Substitutions in a nanobody against a Nocardia cupin

A methionine on a loop of the target, a cupin from Nocardia, gave this site a greasy patch among many charged and polar side chains. The binder was a 119-residue nanobody, and numbering here is sequential along each chain rather than by an antibody scheme. All structures, and all verdicts on whether binding rose, fell or held, came from computation rather than measurement.

Target sequence: MSQTPIDLFDSGLHFRPDGNVRAGERRMSTGSDGWQLATFHVETNADVHADHWEVHPSSEEAVCCLSGAMRLYLRPEHPGDDETMVHLTSGTAYVVPRGRWHRIELDQPSDIMSIGLRGGTRREPVARSVAE

Starting nanobody: EVQLVESGGGLVQPGGSLRLSCAASGRTFSLYEMGWFRQAPGQEREFVALIRTRGGKTDYSDSAKGRFTISRDNAKNTVYLQMNSLKPEDTGVYFCAADDLVSWADNYWGQGTQVTVSS

A model of the two together, with the target as the first chain:
Amino acid sequence: MSQTPIDLFDSGLHFRPDGNVRAGERRMSTGSDGWQLATFHVETNADVHADHWEVHPSSEEAVCCLSGAMRLYLRPEHPGDDETMVHLTSGTAYVVPRGRWHRIELDQPSDIMSIGLRGGTRREPVARSVAE
Amino acid sequence: EVQLVESGGGLVQPGGSLRLSCAASGRTFSLYEMGWFRQAPGQEREFVALIRTRGGKTDYSDSAKGRFTISRDNAKNTVYLQMNSLKPEDTGVYFCAADDLVSWADNYWGQGTQVTVSS
Repeated sequence: MSQTPIDLFDSGLHFRPDGNVRAGERRMSTGSDGWQLATFHVETNADVHADHWEVHPSSEEAVCCLSGAMRLYLRPEHPGDDETMVHLTSGTAYVVPRGRWHRIELDQPSDIMSIGLRGGTRREPVARSVAE
Repeated sequence: EVQLVESGGGLVQPGGSLRLSCAASGRTFSLYEMGWFRQAPGQEREFVALIRTRGGKTDYSDSAKGRFTISRDNAKNTVYLQMNSLKPEDTGVYFCAADDLVSWADNYWGQGTQVTVSS
């Protein structure tokens, strides 16, 4: 790693199983093992895919709010369960359990840090407005 | 959901040029890392070029450096690959790819566009 600080909004971090940490690694060029950290600035609900649920069957995901404010929703697992909603504000994080469908809505422009393992993630649209 | 549609492929002589386009729809394009990959028959898909989300920082495979240029137009939700000095070894199906850094989902892939470099 160079002596220059890493701009996390330009590069992610990759925490390799051998204990090494790398930055600037291209996510698209190769599959990689180990945990990854990505940071992004978001302005709108479209930026965070508020219209889709997402699930990570291979790992938990830490969702961290570095600045701003947002709501994280966990989809009910069983009929009759209450929807879980978590407020995230600057300096807070929520660890999404493995296999739980979740989505985010923004209350204001935010900086998000997400930590997880790549692999097997699926998405579903939030329920359609017409029975289909 | 993001759909990627490649265009601009074709038959070209060695030393020639082609410009590939990849139109993206359905999502905030500026948050995607965009890339081009290619695949010859019977071979694995190989990396050609990528362009990052913010500053247009780019990276290229060794075979593409100096000959290919990736660029993006965020207003048009389009990424381009300018291919110059084409060689027969560049023949293959070229795929556009999008990696949504907000999500840990696998890359989105286009259906590909054929590039054939032959005399």

In the starting model, that methionine, target M28, lay against the binder's framework residue F37 and CDR3 residues D99 and N107. Further along CDR3, W104 reached the target's strands around E61 and S114. CDR1 faced target D47, H49 and D51, and CDR2 approached target F9 and R26. This design was the first lead.

The first variant, W104R in CDR3, was predicted to leave the stability of the complex about unchanged. The tryptophan had lain against target Q36, A38, H56 and S114 through G116, hydrogen bonding to E61 and S114. Arginine covered less surface, but formed a salt bridge with target E61 and hydrogen bonds to S114 and the L117 backbone, which may have offset the lost packing. The lead kept W104.

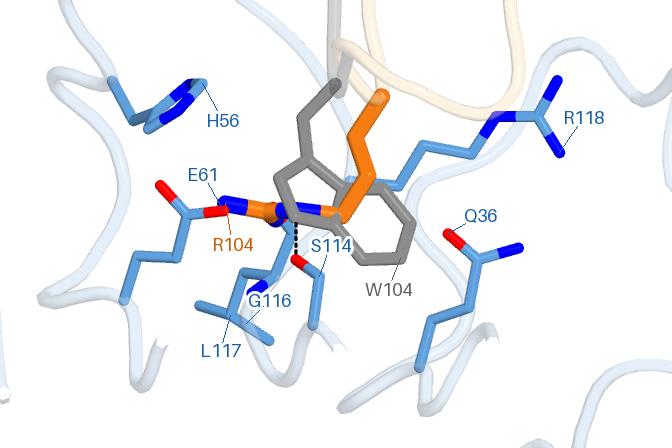
W104R near target E61, S114 and L117, with the old side chain gray, the new one orange and target residues blue. Only one of the repeated predictions is pictured each time, with dashes for its possible hydrogen bonds; the text counts only contacts that most of the models share.

G35P, at the end of CDR1, was predicted to destabilize the complex severely and was dropped. The glycine had only grazed target M28, and the variant could not be placed reliably on the target. Proline restricts the backbone and removes an amide hydrogen, so it may have disturbed the nanobody's own fold.

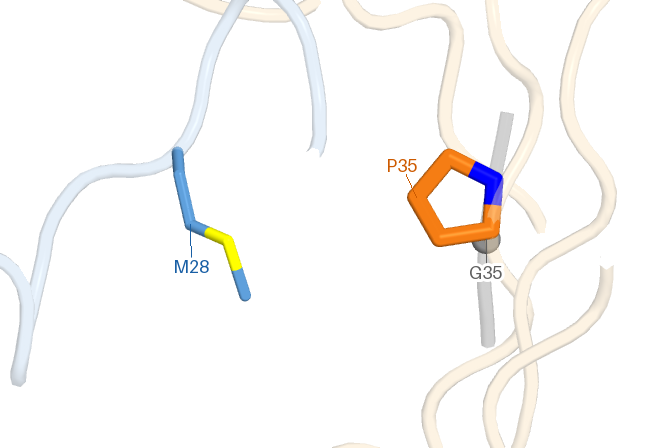
G35P beside target M28.

For E33I+D99W, the prediction was a less stable complex, and the pair was discarded. E33 in CDR1 had brushed target R27 and M28, while D99 in CDR3 had rested on M28 and formed a salt bridge with target R118. No trustworthy pose emerged. Replacing that acid with a bulky ring was a plausible cause, but the two substitutions could not be separated.

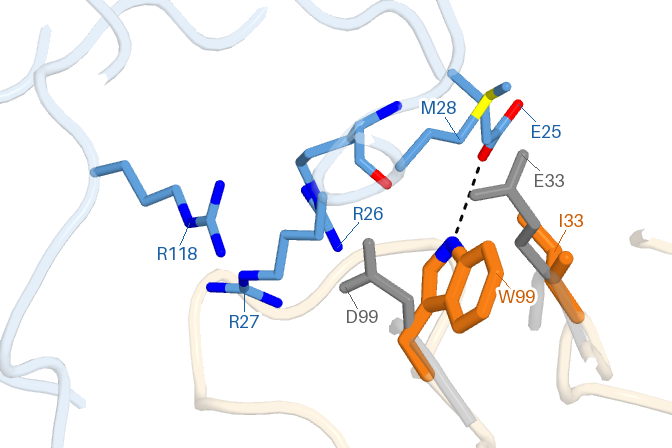
E33I+D99W with target E25 through M28 and R118.

T28I+D100Q made no appreciable difference to predicted stability. In CDR1, isoleucine gave up the threonine's hydrogen bond to target D47. In CDR3, glutamine lost the aspartate's contacts with target H49 and replaced its salt bridge to target R123 with a hydrogen bond and packing. Binder L101 picked up contacts with target F40 and H49, perhaps in compensation. Neither substitution was kept.

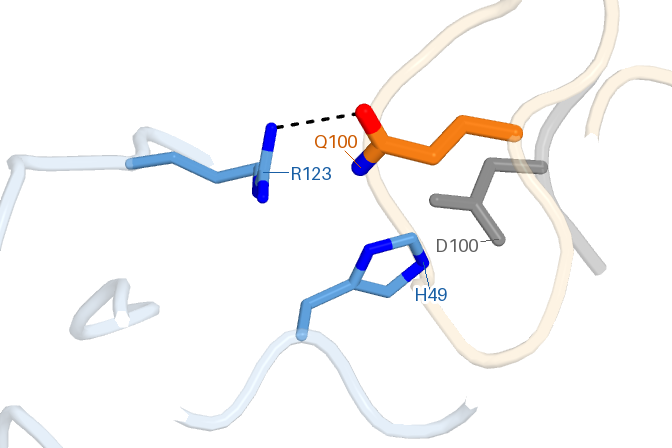
D100Q with target H49 and R123.

G55S+N107P was predicted to stabilize the complex and became the current lead. Position 55 in CDR2 went from no consistent contact to a light touch on target D10. In CDR3, N107 had leaned on target M28 and hydrogen bonded to R118, whereas proline packed against both. Its ring may have suited the methionine and the arginine's hydrocarbon stem while stiffening the loop, although the credit belonged to the pair. Binder R54 also gained a salt bridge with target D47.

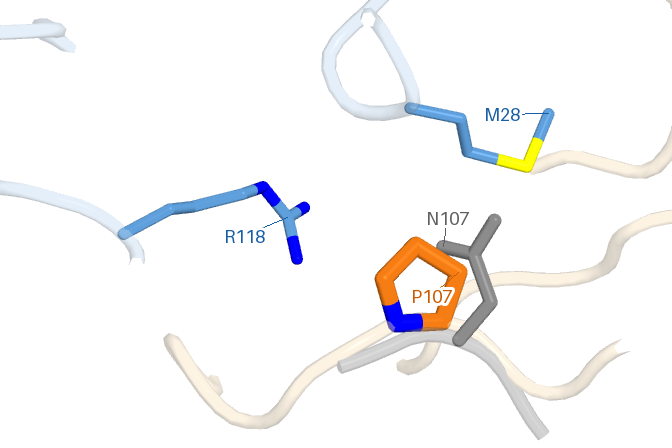
N107P with target M28 and R118.

R54E+S103N came out as destabilizing in the prediction and was set aside. Reversing the charge at binder position 54 in CDR2 removed the salt bridge to target D47 and left no steady contact. In CDR3, S103 had hydrogen bonded to target E54; asparagine lost that bond and settled against target F40 and R118. Neighbouring W104 also lost its packing on target H56 and G116, so either loop could have been responsible.

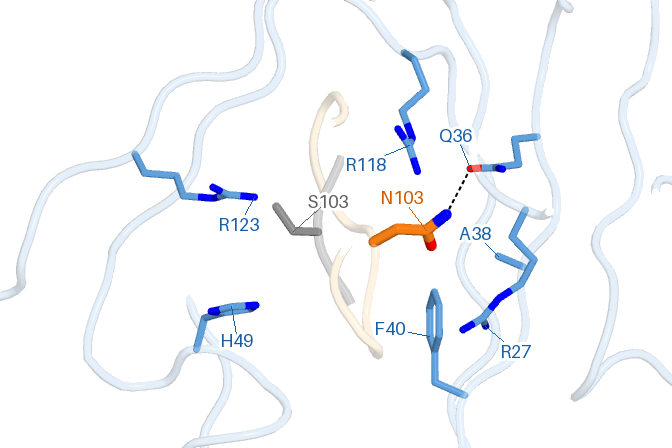
S103N with surrounding target residues, including F40, H49 and R118.

With E33V alone, the complex was predicted to become more stable. The CDR1 glutamate had hydrogen bonded to the backbone of target R27. Valine instead packed against target E25 and M28, and binder L50 joined it on the methionine. A compact nonpolar group probably suited M28 better and avoided placing one acid near another. The earlier isoleucine was no fair comparison, because it had come with D99W. V33 was carried forward.

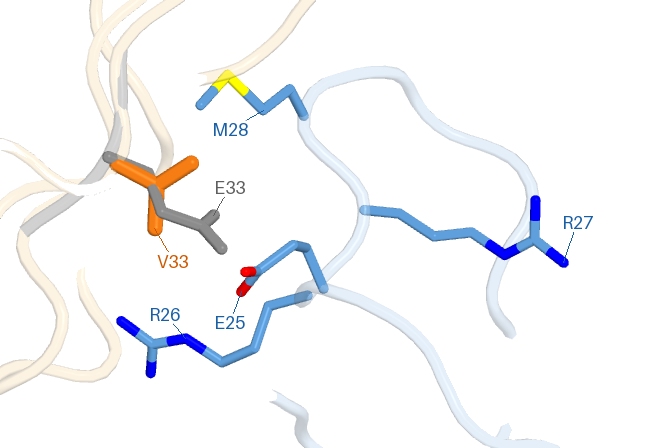
E33V with target E25 through M28.

S30I, also in CDR1, was predicted to stabilize the complex and joined the current lead. The serine had hydrogen bonded to target D47, while isoleucine made no lasting target contact. Elsewhere, binder T28 gained packing on target H49 and W104 on target R118, but the salt bridges from binder R54 and D100 disappeared. These contacts did not readily explain the gain, which may have come from a shift in the loop.

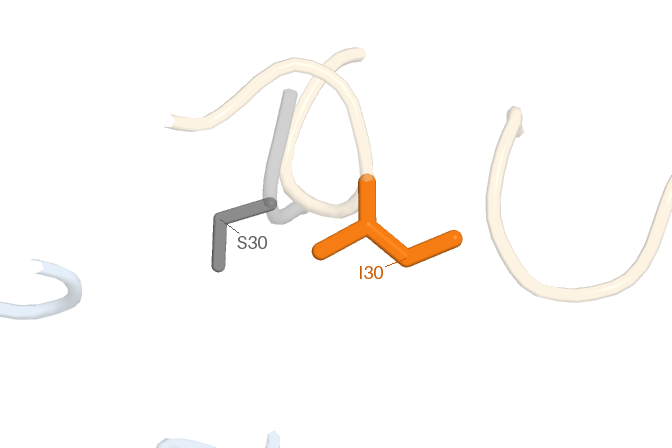
S30I, with the old binder laid onto the new pose and no target residue close enough to be drawn.

One residue along, L31I was predicted to destabilize the complex sharply. Leucine had packed against target V42 and D47, and its isomer held neither contact. Isoleucine branches closer to the backbone, so it probably could not present the same nonpolar tip. Hydrogen bonds from binder R52 and K57 to the target backbone at F9 and D10 also went. L31 stayed.

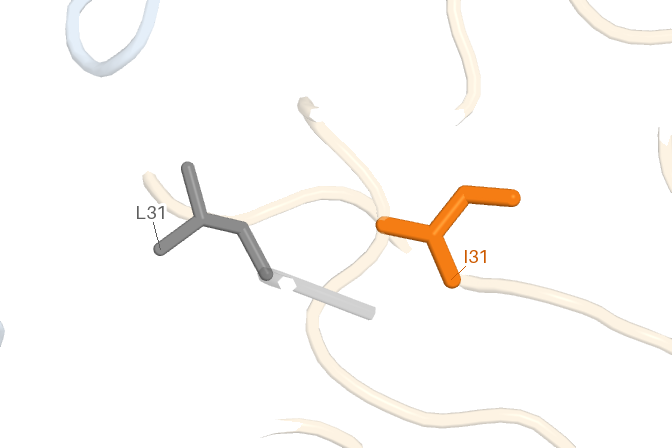
L31I, with the old binder laid onto the new pose and no target residue close enough to be drawn.

L31F likewise brought a large predicted loss of stability and was rejected. Phenylalanine kept no steady contact with target V42 or D47, and the same CDR2 hydrogen bonds were lost. New salt bridges from binder K57 and D100 did not rescue it. Together, the two variants suggested that this spot depended on leucine's shape as well as its hydrophobicity.

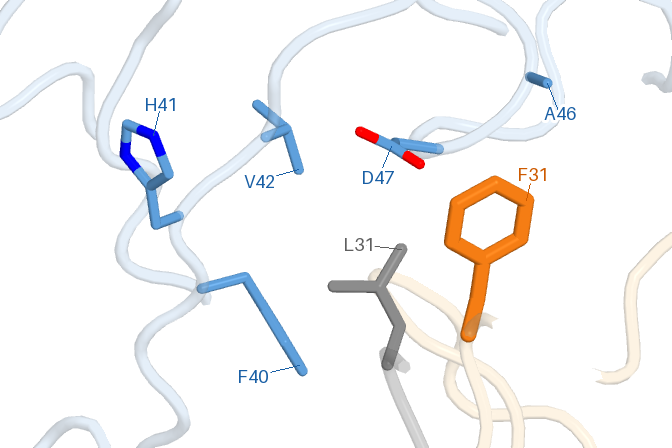
L31F near target F40 through V42, A46 and D47.

R54K+D100N was predicted to make the complex less stable and was not adopted. In the current lead, binder R54 hydrogen bonded to the backbone of target H41, which lysine only skimmed. Asparagine at 100 kept the aspartate's hydrogen bonds to target R26 and H49, though binder P107 lost its packing on target R118. The arginine's lost bond was a possible cause, but the missing charge at 100 could also have mattered.

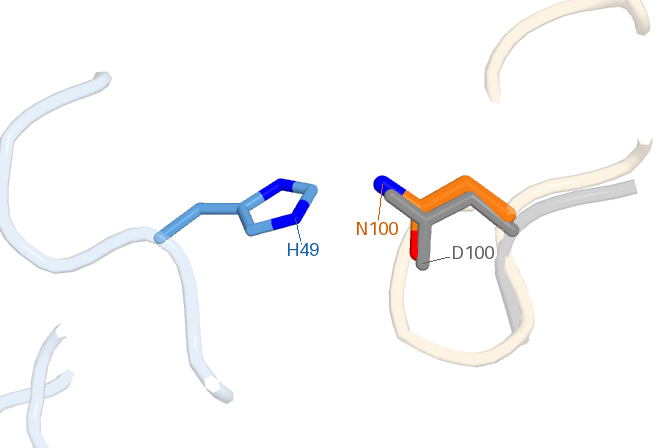
D100N with target H49.

A steep predicted destabilization followed R52Q+W104Y, and neither substitution was retained. R52 in CDR2 had bonded to the backbone of target F9, packed on D10 and S11, and formed a salt bridge with E25. Glutamine kept only a hydrogen bond to the D10 backbone. Tyrosine at 104 still sat among target H56, E61 and S114, but lost the hydrogen bond to E61 and the packing on R26, I115 and R118. Two extensive sets of contacts had thinned at once, so the blame could not be assigned.

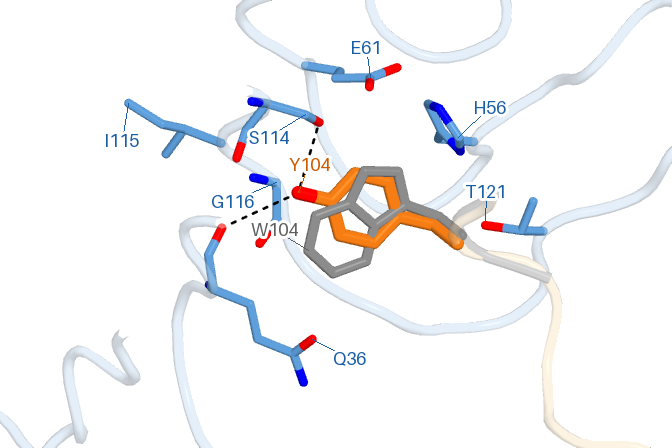
W104Y with target Q36, H56, E61, S114 through G116 and T121.

T28R+R52M was also predicted to be strongly destabilizing. Arginine at binder position 28 traded the threonine's packing on target H49 for a salt bridge with D47. Methionine at 52 still touched target D10, but could supply neither the bond to the F9 backbone nor the salt bridge to E25. Both variants that removed R52 fared badly, which pointed to a role for its charged tip, though neither changed it alone. The current lead stood.

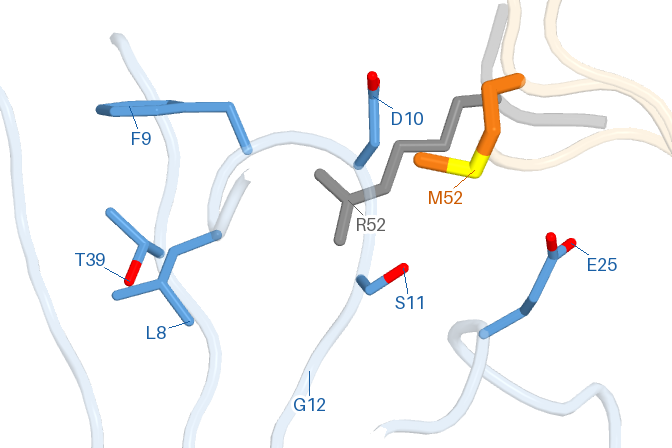
R52M with target L8 through G12, E25 and T39.

R27H in CDR1 left predicted stability essentially where it was. The binder arginine's salt bridge with target D51 vanished, and histidine found no steady partner. That ion pair apparently contributed little, as often happens when water competes for both charges. The current lead retained R27.

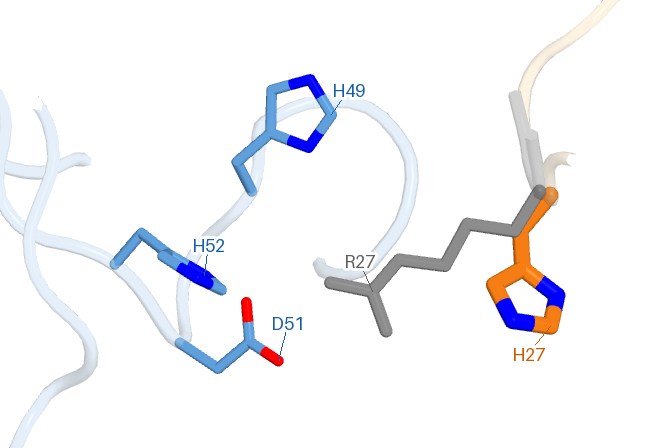
R27H with target H49, D51 and H52.

V33G was predicted to destabilize the complex heavily and was discarded. Valine had packed on target E25 and M28, while glycine scarcely reached the methionine. Binder D59 also ended up close to the like-charged target E25. Since removing the side chain was so costly, the earlier gain from E33V probably reflected useful packing and more than the simple loss of an acid.

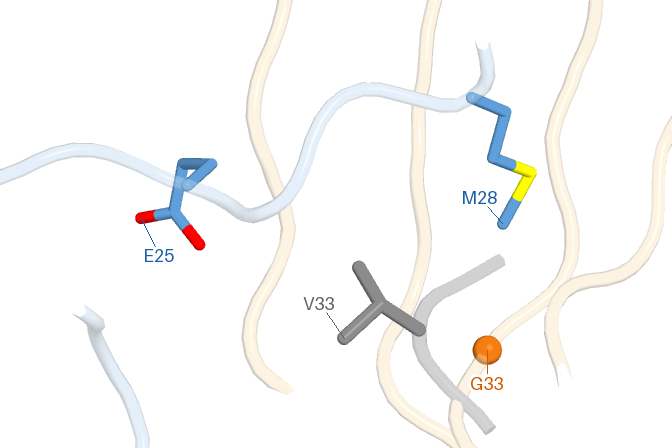
V33G with target E25 and M28.

For S103H in CDR3, the computed result was a far less stable complex. Histidine preserved a hydrogen bond to target E54 and added contacts with V48, H49 and R123, but the backbone bond from position 103 to target R26 was lost. Binder V33 and R52 also lost contacts with target E25 and F9, respectively. The larger ring may have nudged the binder out of register, a reading consistent with the earlier variant containing S103N. The serine was kept.

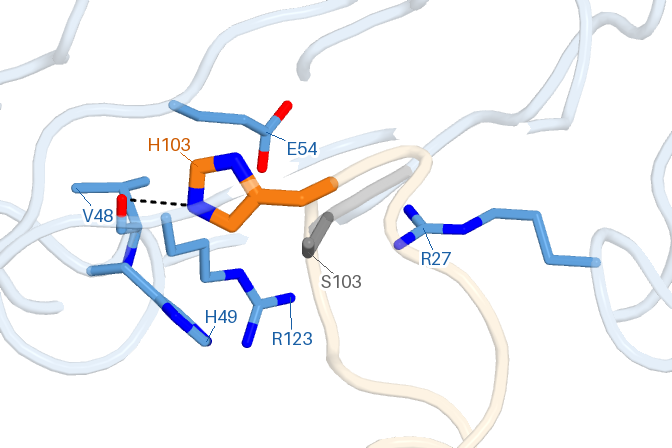
S103H with target R27, V48, H49, E54 and R123.

W104R, this time made in the current lead, was predicted to destabilize the complex greatly and was rejected. Arginine again formed a salt bridge with target E61 and bonded to S114, but it lacked the tryptophan's packing on target R26, Q36 and R118. Binder R54 and D100 lost hydrogen bonds as well. The tryptophan had acquired its R26 and R118 contacts since the start, which may explain why a previously neutral exchange had become costly.

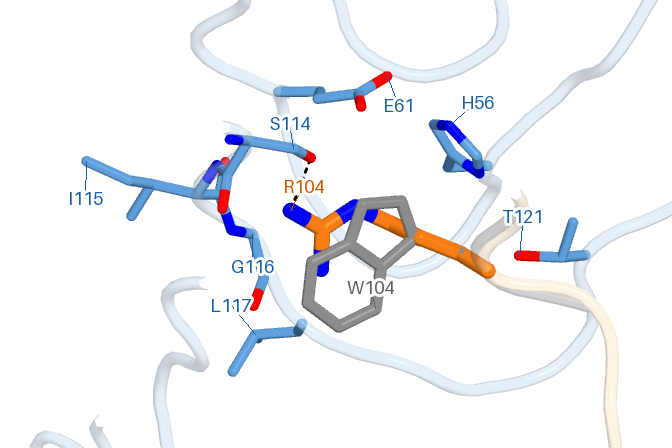
W104R with target H56, E61, S114 through L117 and T121.

The best design overall was S30I+E33V+G55S+N107P, whose complex was predicted to be much more stable than the starting one and was modelled with a confident interface.

Final nanobody: EVQLVESGGGLVQPGGSLRLSCAASGRTFILYVMGWFRQAPGQEREFVALIRTRSGKTDYSDSAKGRFTISRDNAKNTVYLQMNSLKPEDTGVYFCAADDLVSWADPYWGQGTQVTVSS

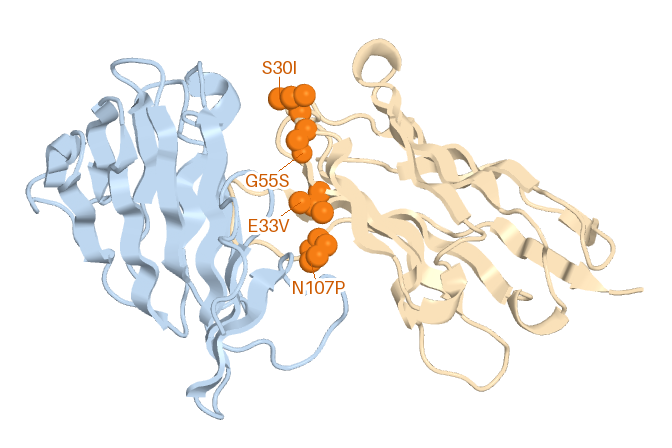
The whole final complex, with the target pale blue, the binder pale orange and side chains that differ from the start as orange spheres.

For this target, the predictions favored compact nonpolar packing around target M28, with valine at binder position 33 alongside F37 and P107, the last introduced together with S55. They favored leucine at 31 against target V42 and D47, a small serine at 103 bonding to target E54, and tryptophan at 104 against the strands bearing target E61 and S114. Isoleucine was preferred to serine at 30 despite making no steady contact. Evidence from paired substitutions, and therefore less certain, supported arginine at 52 for target F9 and E25, arginine at 54 for the target H41 backbone, and aspartate at 99 for target R118.

The predictions argued against proline at binder position 35, glycine at 33, isoleucine or phenylalanine at 31, and extra bulk at 103. Arginine at 104 was tolerated only in the starting background. Individual salt bridges were a poor guide, since some were lost at no predicted cost and new ones often failed to make up for lost packing.